# Side-chain swaps in an antibody Fv against a Paenibacillus protein

The target is a helix-turn-helix conjugative transposon-like domain-containing protein from Paenibacillus.

Target sequence: MEAEGTRNPEGISHQFVETVKKAQNGDKASMEDILSLFSVDIEYLSKFIMLPREEAIQTLKIELMNIVYQDL

Starting Fv, numbered sequentially along each chain: VH: QVQLVQSGAEVKKPGASVKVSCKAFGYTFTYYLMHWVRQAPGQGLEWVGWIFPGKGNTRYAQKFQGRVTMTRDTSISTAYMELSRLRSDDTAVYYCARDLDIDSLWIIAYWGQGTMVTVSS VL: DIQMTQSPSSVSASVGDRVTIACQASQSISNNLNWYQQRPGKAPQLLIYKASTLQSGVPSRFSGSGSGTDFTLTINSLQPEDFATYYCQQSNSLPVTFGGGTKLEIK

Modelled complex:
Amino acid sequence: MEAEGTRNPEGISHQFVETVKKAQNGDKASMEDILSLFSVDIEYLSKFIMLPREEAIQTLKIELMNIVYQDL
Amino acid sequence: QVQLVQSGAEVKKPGASVKVSCKAFGYTFTYYLMHWVRQAPGQGLEWVGWIFPGKGNTRYAQKFQGRVTMTRDTSISTAYMELSRLRSDDTAVYYCARDLDIDSLWIIAYWGQGTMVTVSS
Amino acid sequence: DIQMTQSPSSVSASVGDRVTIACQASQSISNNLNWYQQRPGKAPQLLIYKASTLQSGVPSRFSGSGSGTDFTLTINSLQPEDFATYYCQQSNSLPVTFGGGTKLEIK
Repeated sequence: MEAEGTRNPEGISHQFVETVKKAQNGDKASMEDILSLFSVDIEYLSKFIMLPREEAIQTLKIELMNIVYQDL
Repeated sequence: QVQLVQSGAEVKKPGASVKVSCKAFGYTFTYYLMHWVRQAPGQGLEWVGWIFPGKGNTRYAQKFQGRVTMTRDTSISTAYMELSRLRSDDTAVYYCARDLDIDSLWIIAYWGQGTMVTVSS
Repeated sequence: DIQMTQSPSSVSASVGDRVTIACQASQSISNNLNWYQQRPGKAPQLLIYKASTLQSGVPSRFSGSGSGTDFTLTINSLQPEDFATYYCQQSNSLPVTFGGGTKLEIK
């Protein structure tokens, strides 16, 4: 399920940037918010991974966490 | 069943480095955070950091920045912690420990047996 | 960093007693509080996570309660194997931090 105002096409919302920054600094609630924000995308993309559904979803969650924890 | 088996005790001189290994059994090594936690003799527990073995990402406690390096070898399901420029107050038992699950972050659930590192002058 | 304060630092008790151990966080950690038991010479073992959920294999005489900043571990009907040191740990924010420990000794 997407958060309110799914996304401003003009760019990344200030709220989203702040949430990513908090997650990178080790805030658990912020990481959970990011995973929830992308839960629909994760579910959709999981159907293209040649693994059982639960494993595919876990793989995508791990990759999202990797992206967030990297200093990109 | 999850099992973490650590390398044996080490005795080092101040200024040296130590590398502790932690071999994982009974689960998919690349899916879960591996923490390192230490305990000085007669003292409490101190978090050193974690490694995410999938991509090798790490996060270190500020106290250890610049002295600790956590790595892994996914082909043998083994995590490593290297601590450099050792001091006598680095004398401690060093534990590797795995998160409980992906959805319950930083609940440190499954511990290795510990590796005693003694730094003596 | 979130400071975790345990009290008391030690407690003497007899087999069969009910013992409570307190843990206080320097700021709200919601229910992100875990309890560990460490017997002498052994690695810590997870007892309770998310304040009140028992880890698999932990006897029901152990229970946890609290939220926000104030948490309690309770051991009902103390057994000989329960004499150990107990640690709380917050899993709310990195760096994760531990309480100073409470040593439970036989009276």

Every structure and binding change here is a computer prediction, with nothing measured in the lab.

Mutant 1. Do VH N57->L and VH R59->T together favour or disfavour binding? Result: Neither, by prediction, so the starting design remains the current lead. In CDR-H2, leucine settles against target N66, which the asparagine only grazed, while threonine gives up the arginine's faint contacts with target Q24 and Y69. A backbone hydrogen bond from VL S91 to target K28 also disappears. Gains and losses may cancel, but the two swaps cannot be judged separately.

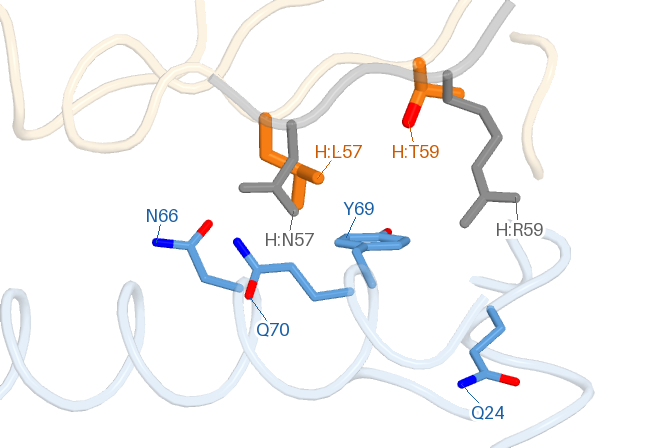
VH N57->L and VH R59->T beside target Q24, N66, Y69 and Q70, with old side chains gray, new ones orange and target residues blue. Throughout, dashed lines are the polar contacts of just the one model drawn; a bond that most other predictions lack is treated as absent in the text.

Mutant 2. Which binds more strongly, VL L94->R or the current lead? Result: The current lead is predicted to be stronger, and it stays. The CDR-L3 leucine shares a main-chain hydrogen bond with G26 in a target loop, whereas the arginine mutant cannot be placed reliably on the target. A long, charged side chain may be hard to accommodate where the two backbones meet.

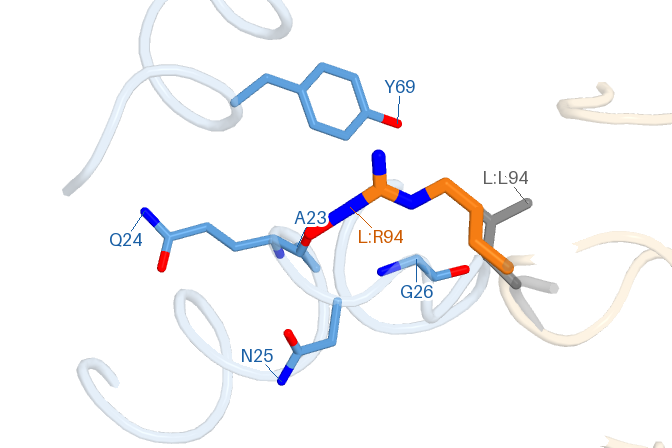
VL L94->R with target Q24, N25, G26 and Y69.

Mutant 3. In which direction, if any, does VL S93->L move binding? Result: Predicted binding stays about level, and the swap is not kept. The serine skims target G26 and D27, and leucine rests more fully against both. A glycine and a charged aspartate offer little hydrophobic surface, which may be why the closer contact brings no benefit.

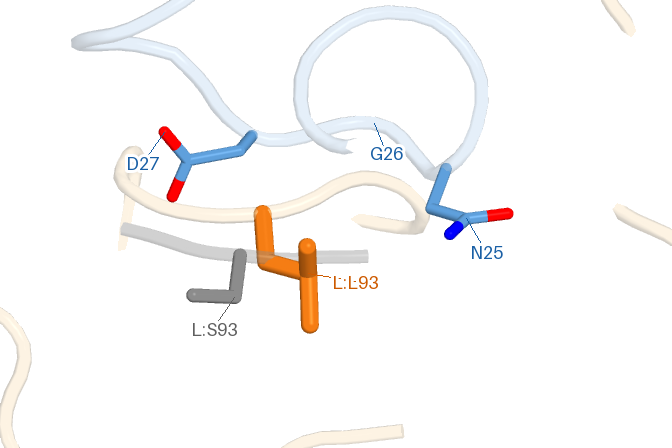
VL S93->L with target N25, G26 and D27.

Mutant 4. With VH W106->D and VL L94->E, is the Fv a tighter or a looser binder than the current lead? Result: Looser, as modelled, so both swaps are dropped. In the lead, the CDR-H3 tryptophan lies against target K28 and the leucine's backbone bonds to target G26. The mutant has no dependable binding arrangement. An acid near a lysine might look attractive, but it probably cannot replace a broad ring surface, though either swap could be responsible.

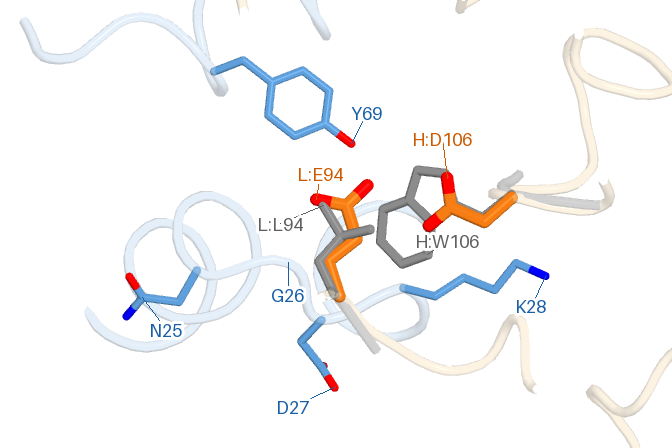
VH W106->D and VL L94->E laid onto the earlier design's pose, with target N25, G26, D27, K28 and Y69.

Mutant 5. What is the binding consequence of VH Y31->D plus VL N92->S? Result: Predicted binding is enhanced, and this mutant becomes the current lead. The CDR-H1 tyrosine only brushed target Q58, whereas aspartate makes a backbone hydrogen bond to it and sits against target I62. VL S92 preserves the asparagine's main-chain bond with target K28, and VH I102 gains contact with target K61. The shorter residues may let the loops seat more closely, but the credit belongs to the pair.

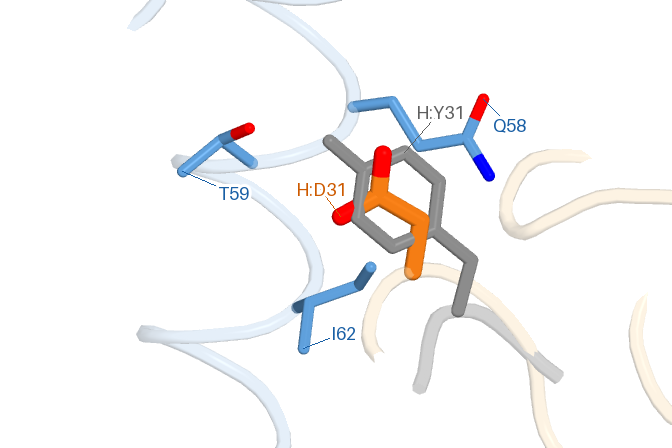
VH Y31->D with target Q58, T59 and I62.

Mutant 6. Would VH D103->Y make the complex more or less stable? Result: Far less stable in the prediction, so the aspartate stays. It forms a salt bridge from CDR-H3 to target K61, and with tyrosine there is no convincing model of the complex. The likely cost is that the lysine loses its opposite charge and has a bulky ring to accommodate instead.

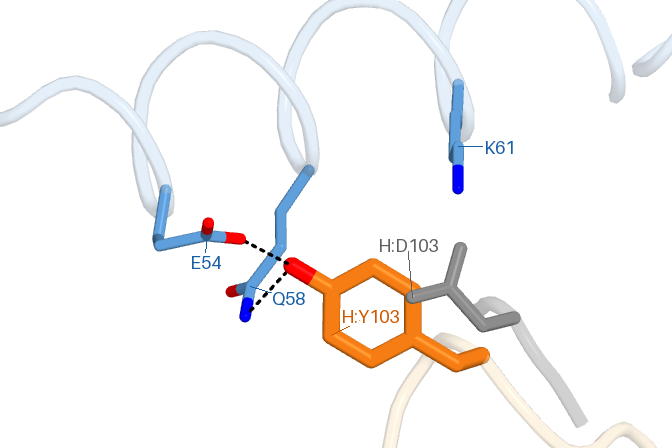
VH D103->Y with target E54, Q58 and K61.

Mutant 7. Does VL S93->N favour or disfavour binding? Result: It strongly favours predicted binding and joins the current lead. Serine lightly touches target G26, and asparagine extends that light touch to target D27. Over in CDR-H2, VH N57 gains a hydrogen bond to the backbone of target N66 and a contact with target Y69. An amide may suit this polar target loop better than the leucine of mutant 3, but the local contacts do not explain so large a gain.

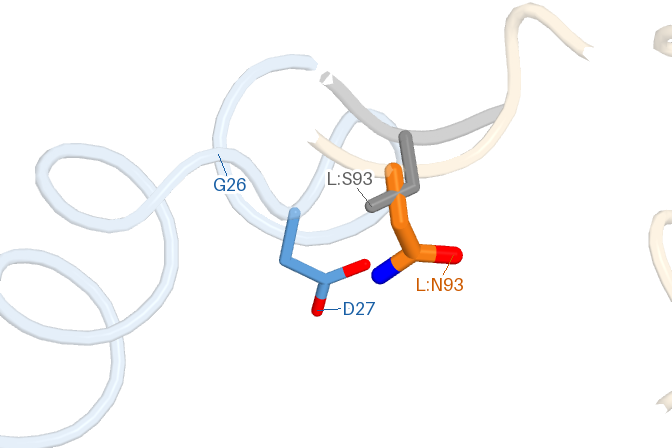
VL S93->N with target G26 and D27.

Mutant 8. How does VH R59->S rank against the current lead? Result: The lead is expected to bind far more strongly and is retained. By now the arginine hydrogen-bonds to the backbones of target Q24 and Y69 and forms a salt bridge with target D71. Serine holds none of these, and nearby VH F52 loses target Y69 while VH N57 loses its bonds to target N66. Replacing the arginine was tolerated in mutant 1, plausibly because it was scarcely engaged then, although the accompanying swap clouds that comparison.

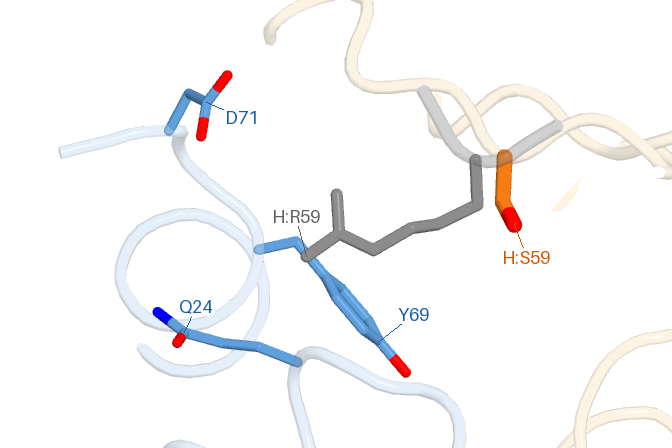
VH R59->S with target Q24, Y69 and D71.

Mutant 9. Which way does binding shift with VL S92->Y? Result: Sharply downward, by prediction, so serine is kept. Both asparagine and serine support a main-chain hydrogen bond with target K28 here, but the tyrosine mutant finds no trustworthy placement. That bond requires a close approach, which a large ring may obstruct.

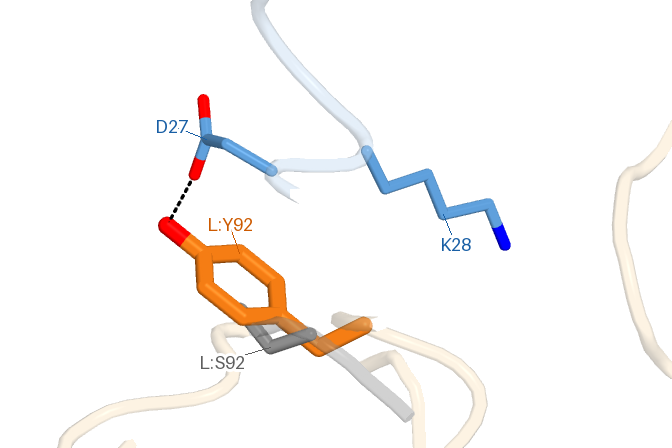
VL S92->Y with target D27 and K28.

Mutant 10. Does VH W50->Y give a tighter or a looser binder than the current lead? Result: A much looser one, as computed, and the lead is unchanged. The CDR-H2 tryptophan presses against target Y69, and with tyrosine the binding geometry becomes uncertain. Being aromatic is apparently not enough, perhaps because it takes the larger double ring to fill this space.

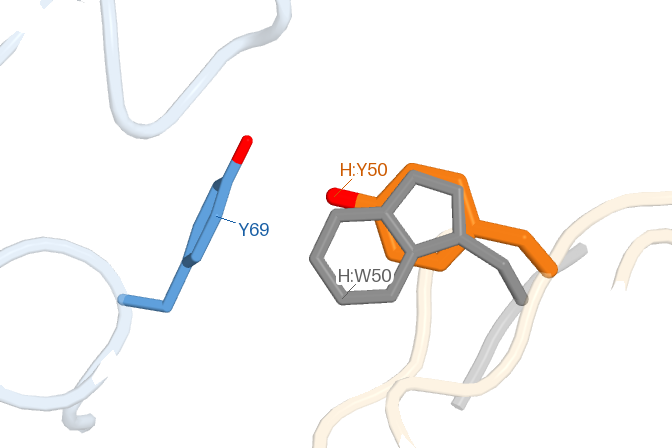
VH W50->Y with target Y69.

Mutant 11. What does VH L105->F do to binding? Result: It enhances modelled binding and is carried forward. Leucine contacts target M31 and M65. Phenylalanine keeps both, along with the backbone hydrogen bond to target K28, and adds packing against target K28, L35 and Y69. Around target K28, VH S104 gains a backbone hydrogen bond and VL N32 gains packing, while VL S91 loses its backbone bond. The ring seems to fill this largely hydrophobic patch on the target's helices more completely.

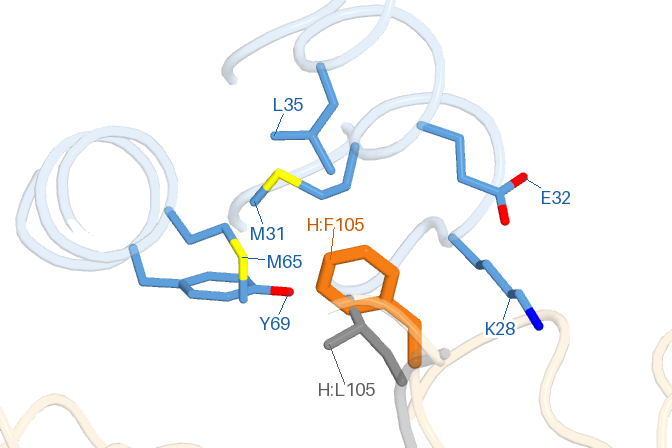
VH L105->F with target K28, M31, E32, L35, M65 and Y69.

Mutant 12. With VH Y32->S and VH K55->Q, would the complex be more or less stable? Result: It is predicted to be far less stable, and neither swap is kept. VH position 32 only grazes target Q58 either way. Glutamine retains the lysine's contact with target N66 but not its salt bridge to target E63. Hydrogen bonds also vanish from VH N57, R59 and S104 to target N66, Y69 and K28, respectively, though VH I102 picks up target M65 and VH F105 picks up target E32. The lost polar contacts may outweigh the new packing, but neither swap can be singled out.

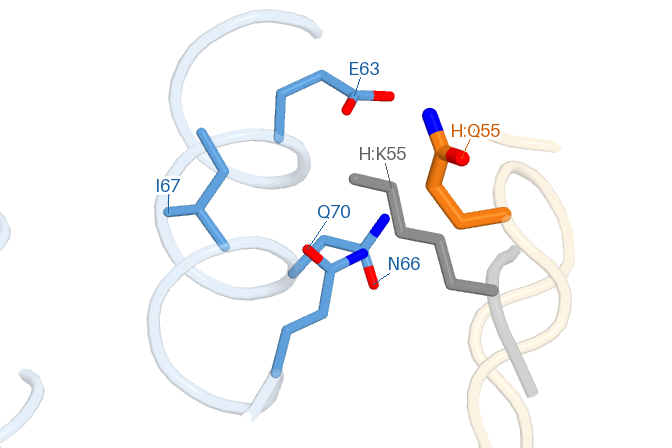
VH K55->Q with target E63, N66, I67 and Q70.

Mutant 13. Is VH G54->Y favourable or unfavourable for binding? Result: Favourable, according to the prediction, and it enters the current lead. Glycine has no lasting contact with the target. Tyrosine lies across target I62, E63 and N66 and hydrogen-bonds to that glutamate, while VH F52 gains contact with target I62. A ring with a polar tip appears to suit this mixed helical surface, enough to offset losing the VH K55 salt bridge to target E63 and the VH N57 bond to the target N66 backbone.

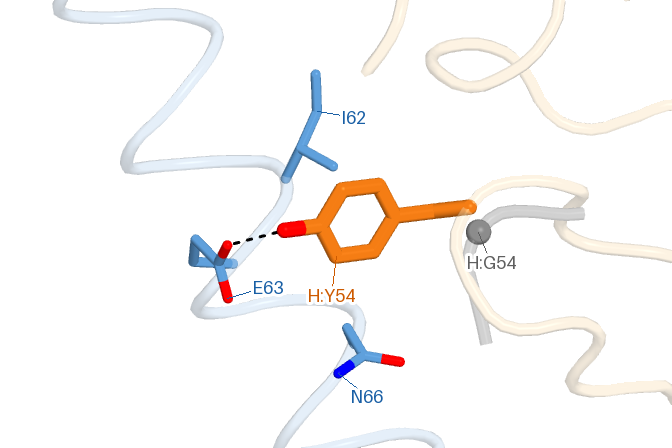
VH G54->Y with target I62, E63 and N66.

Mutant 14. Between VL N32->W and the current lead, which is the stronger binder? Result: The lead has the stronger predicted binding and stays. The CDR-L1 asparagine both touches and hydrogen-bonds to target K28. Tryptophan covers target K28 and E32 but forfeits that bond, although VL S91 gains one to the same lysine. A small polar partner may suit these charged residues better than a large ring.

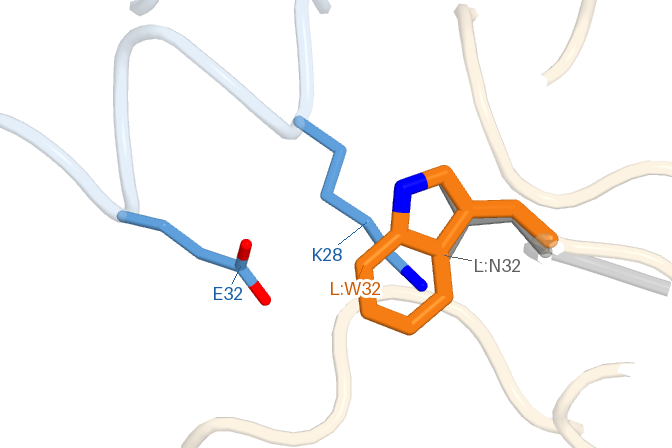
VL N32->W with target K28 and E32.

Mutant 15. Does binding move up or down with VH I102->V? Result: There is no clear predicted shift, so isoleucine stays. It reaches target Q58 and K61, while valine, one carbon smaller, reaches only the glutamine. VH D31 gains a hydrogen bond to target Q58, which may make up the difference.

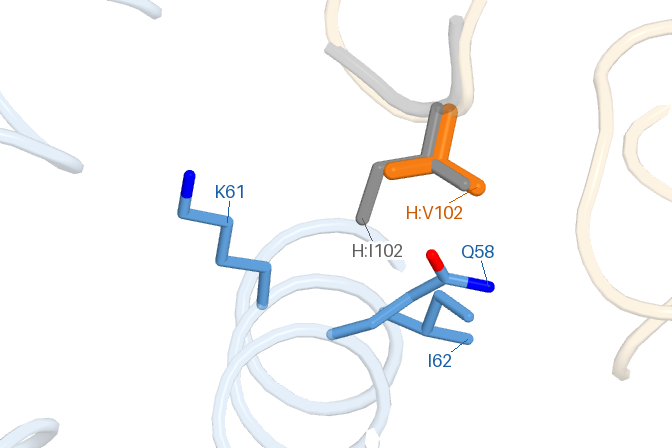
VH I102->V with target Q58, K61 and I62.

The best design overall is mutant 13, which is predicted to bind far better than the start and has a confidently modelled interface. It carries VH Y31->D, VH G54->Y, VH L105->F, VL N92->S and VL S93->N.

Final sequence: VH: QVQLVQSGAEVKKPGASVKVSCKAFGYTFTDYLMHWVRQAPGQGLEWVGWIFPYKGNTRYAQKFQGRVTMTRDTSISTAYMELSRLRSDDTAVYYCARDLDIDSFWIIAYWGQGTMVTVSS VL: DIQMTQSPSSVSASVGDRVTIACQASQSISNNLNWYQQRPGKAPQLLIYKASTLQSGVPSRFSGSGSGTDFTLTINSLQPEDFATYYCQQSSNLPVTFGGGTKLEIK

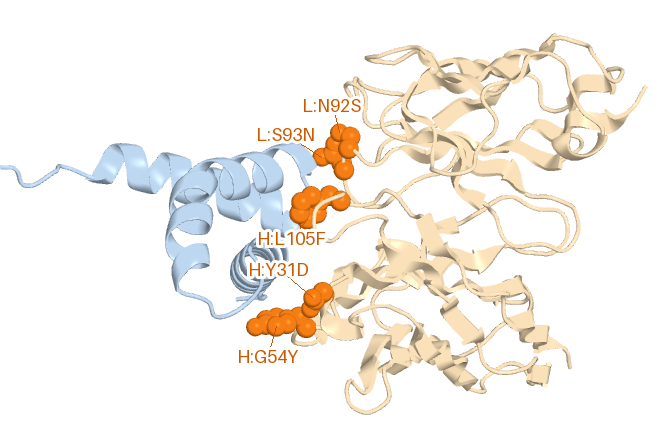
The whole final complex, with the target pale blue, the binder pale orange and side chains that differ from the start as orange spheres.

So what does this target want from a binder? Along its helices, the predictions favour aromatic side chains: phenylalanine at VH 105 against target M31, L35, M65 and Y69, tryptophan at VH 50 against target Y69, and tyrosine at VH 54 across target I62, E63 and N66. They also favour complementary charges, with VH D103 facing target K61 and VH R59 facing target D71.

Around target G26 to K28, the predictions favour close backbone contact and mostly compact polar residues. Asparagines at VL 32 and VL 93 hydrogen-bond to target K28 and D27 in the final model, with VL L94 and VH W106 supplying the packing. VL S92 is favoured together with VH D31, which sits by target I62.

The swaps to avoid, on these predictions, are large rings at VL 32 or VL 92, a charge at VL 94, a smaller ring at VH 50, and removal of the VH D103 or VH R59 salt bridge once formed. Extra contact seems to help when its chemistry matches the surface beneath it.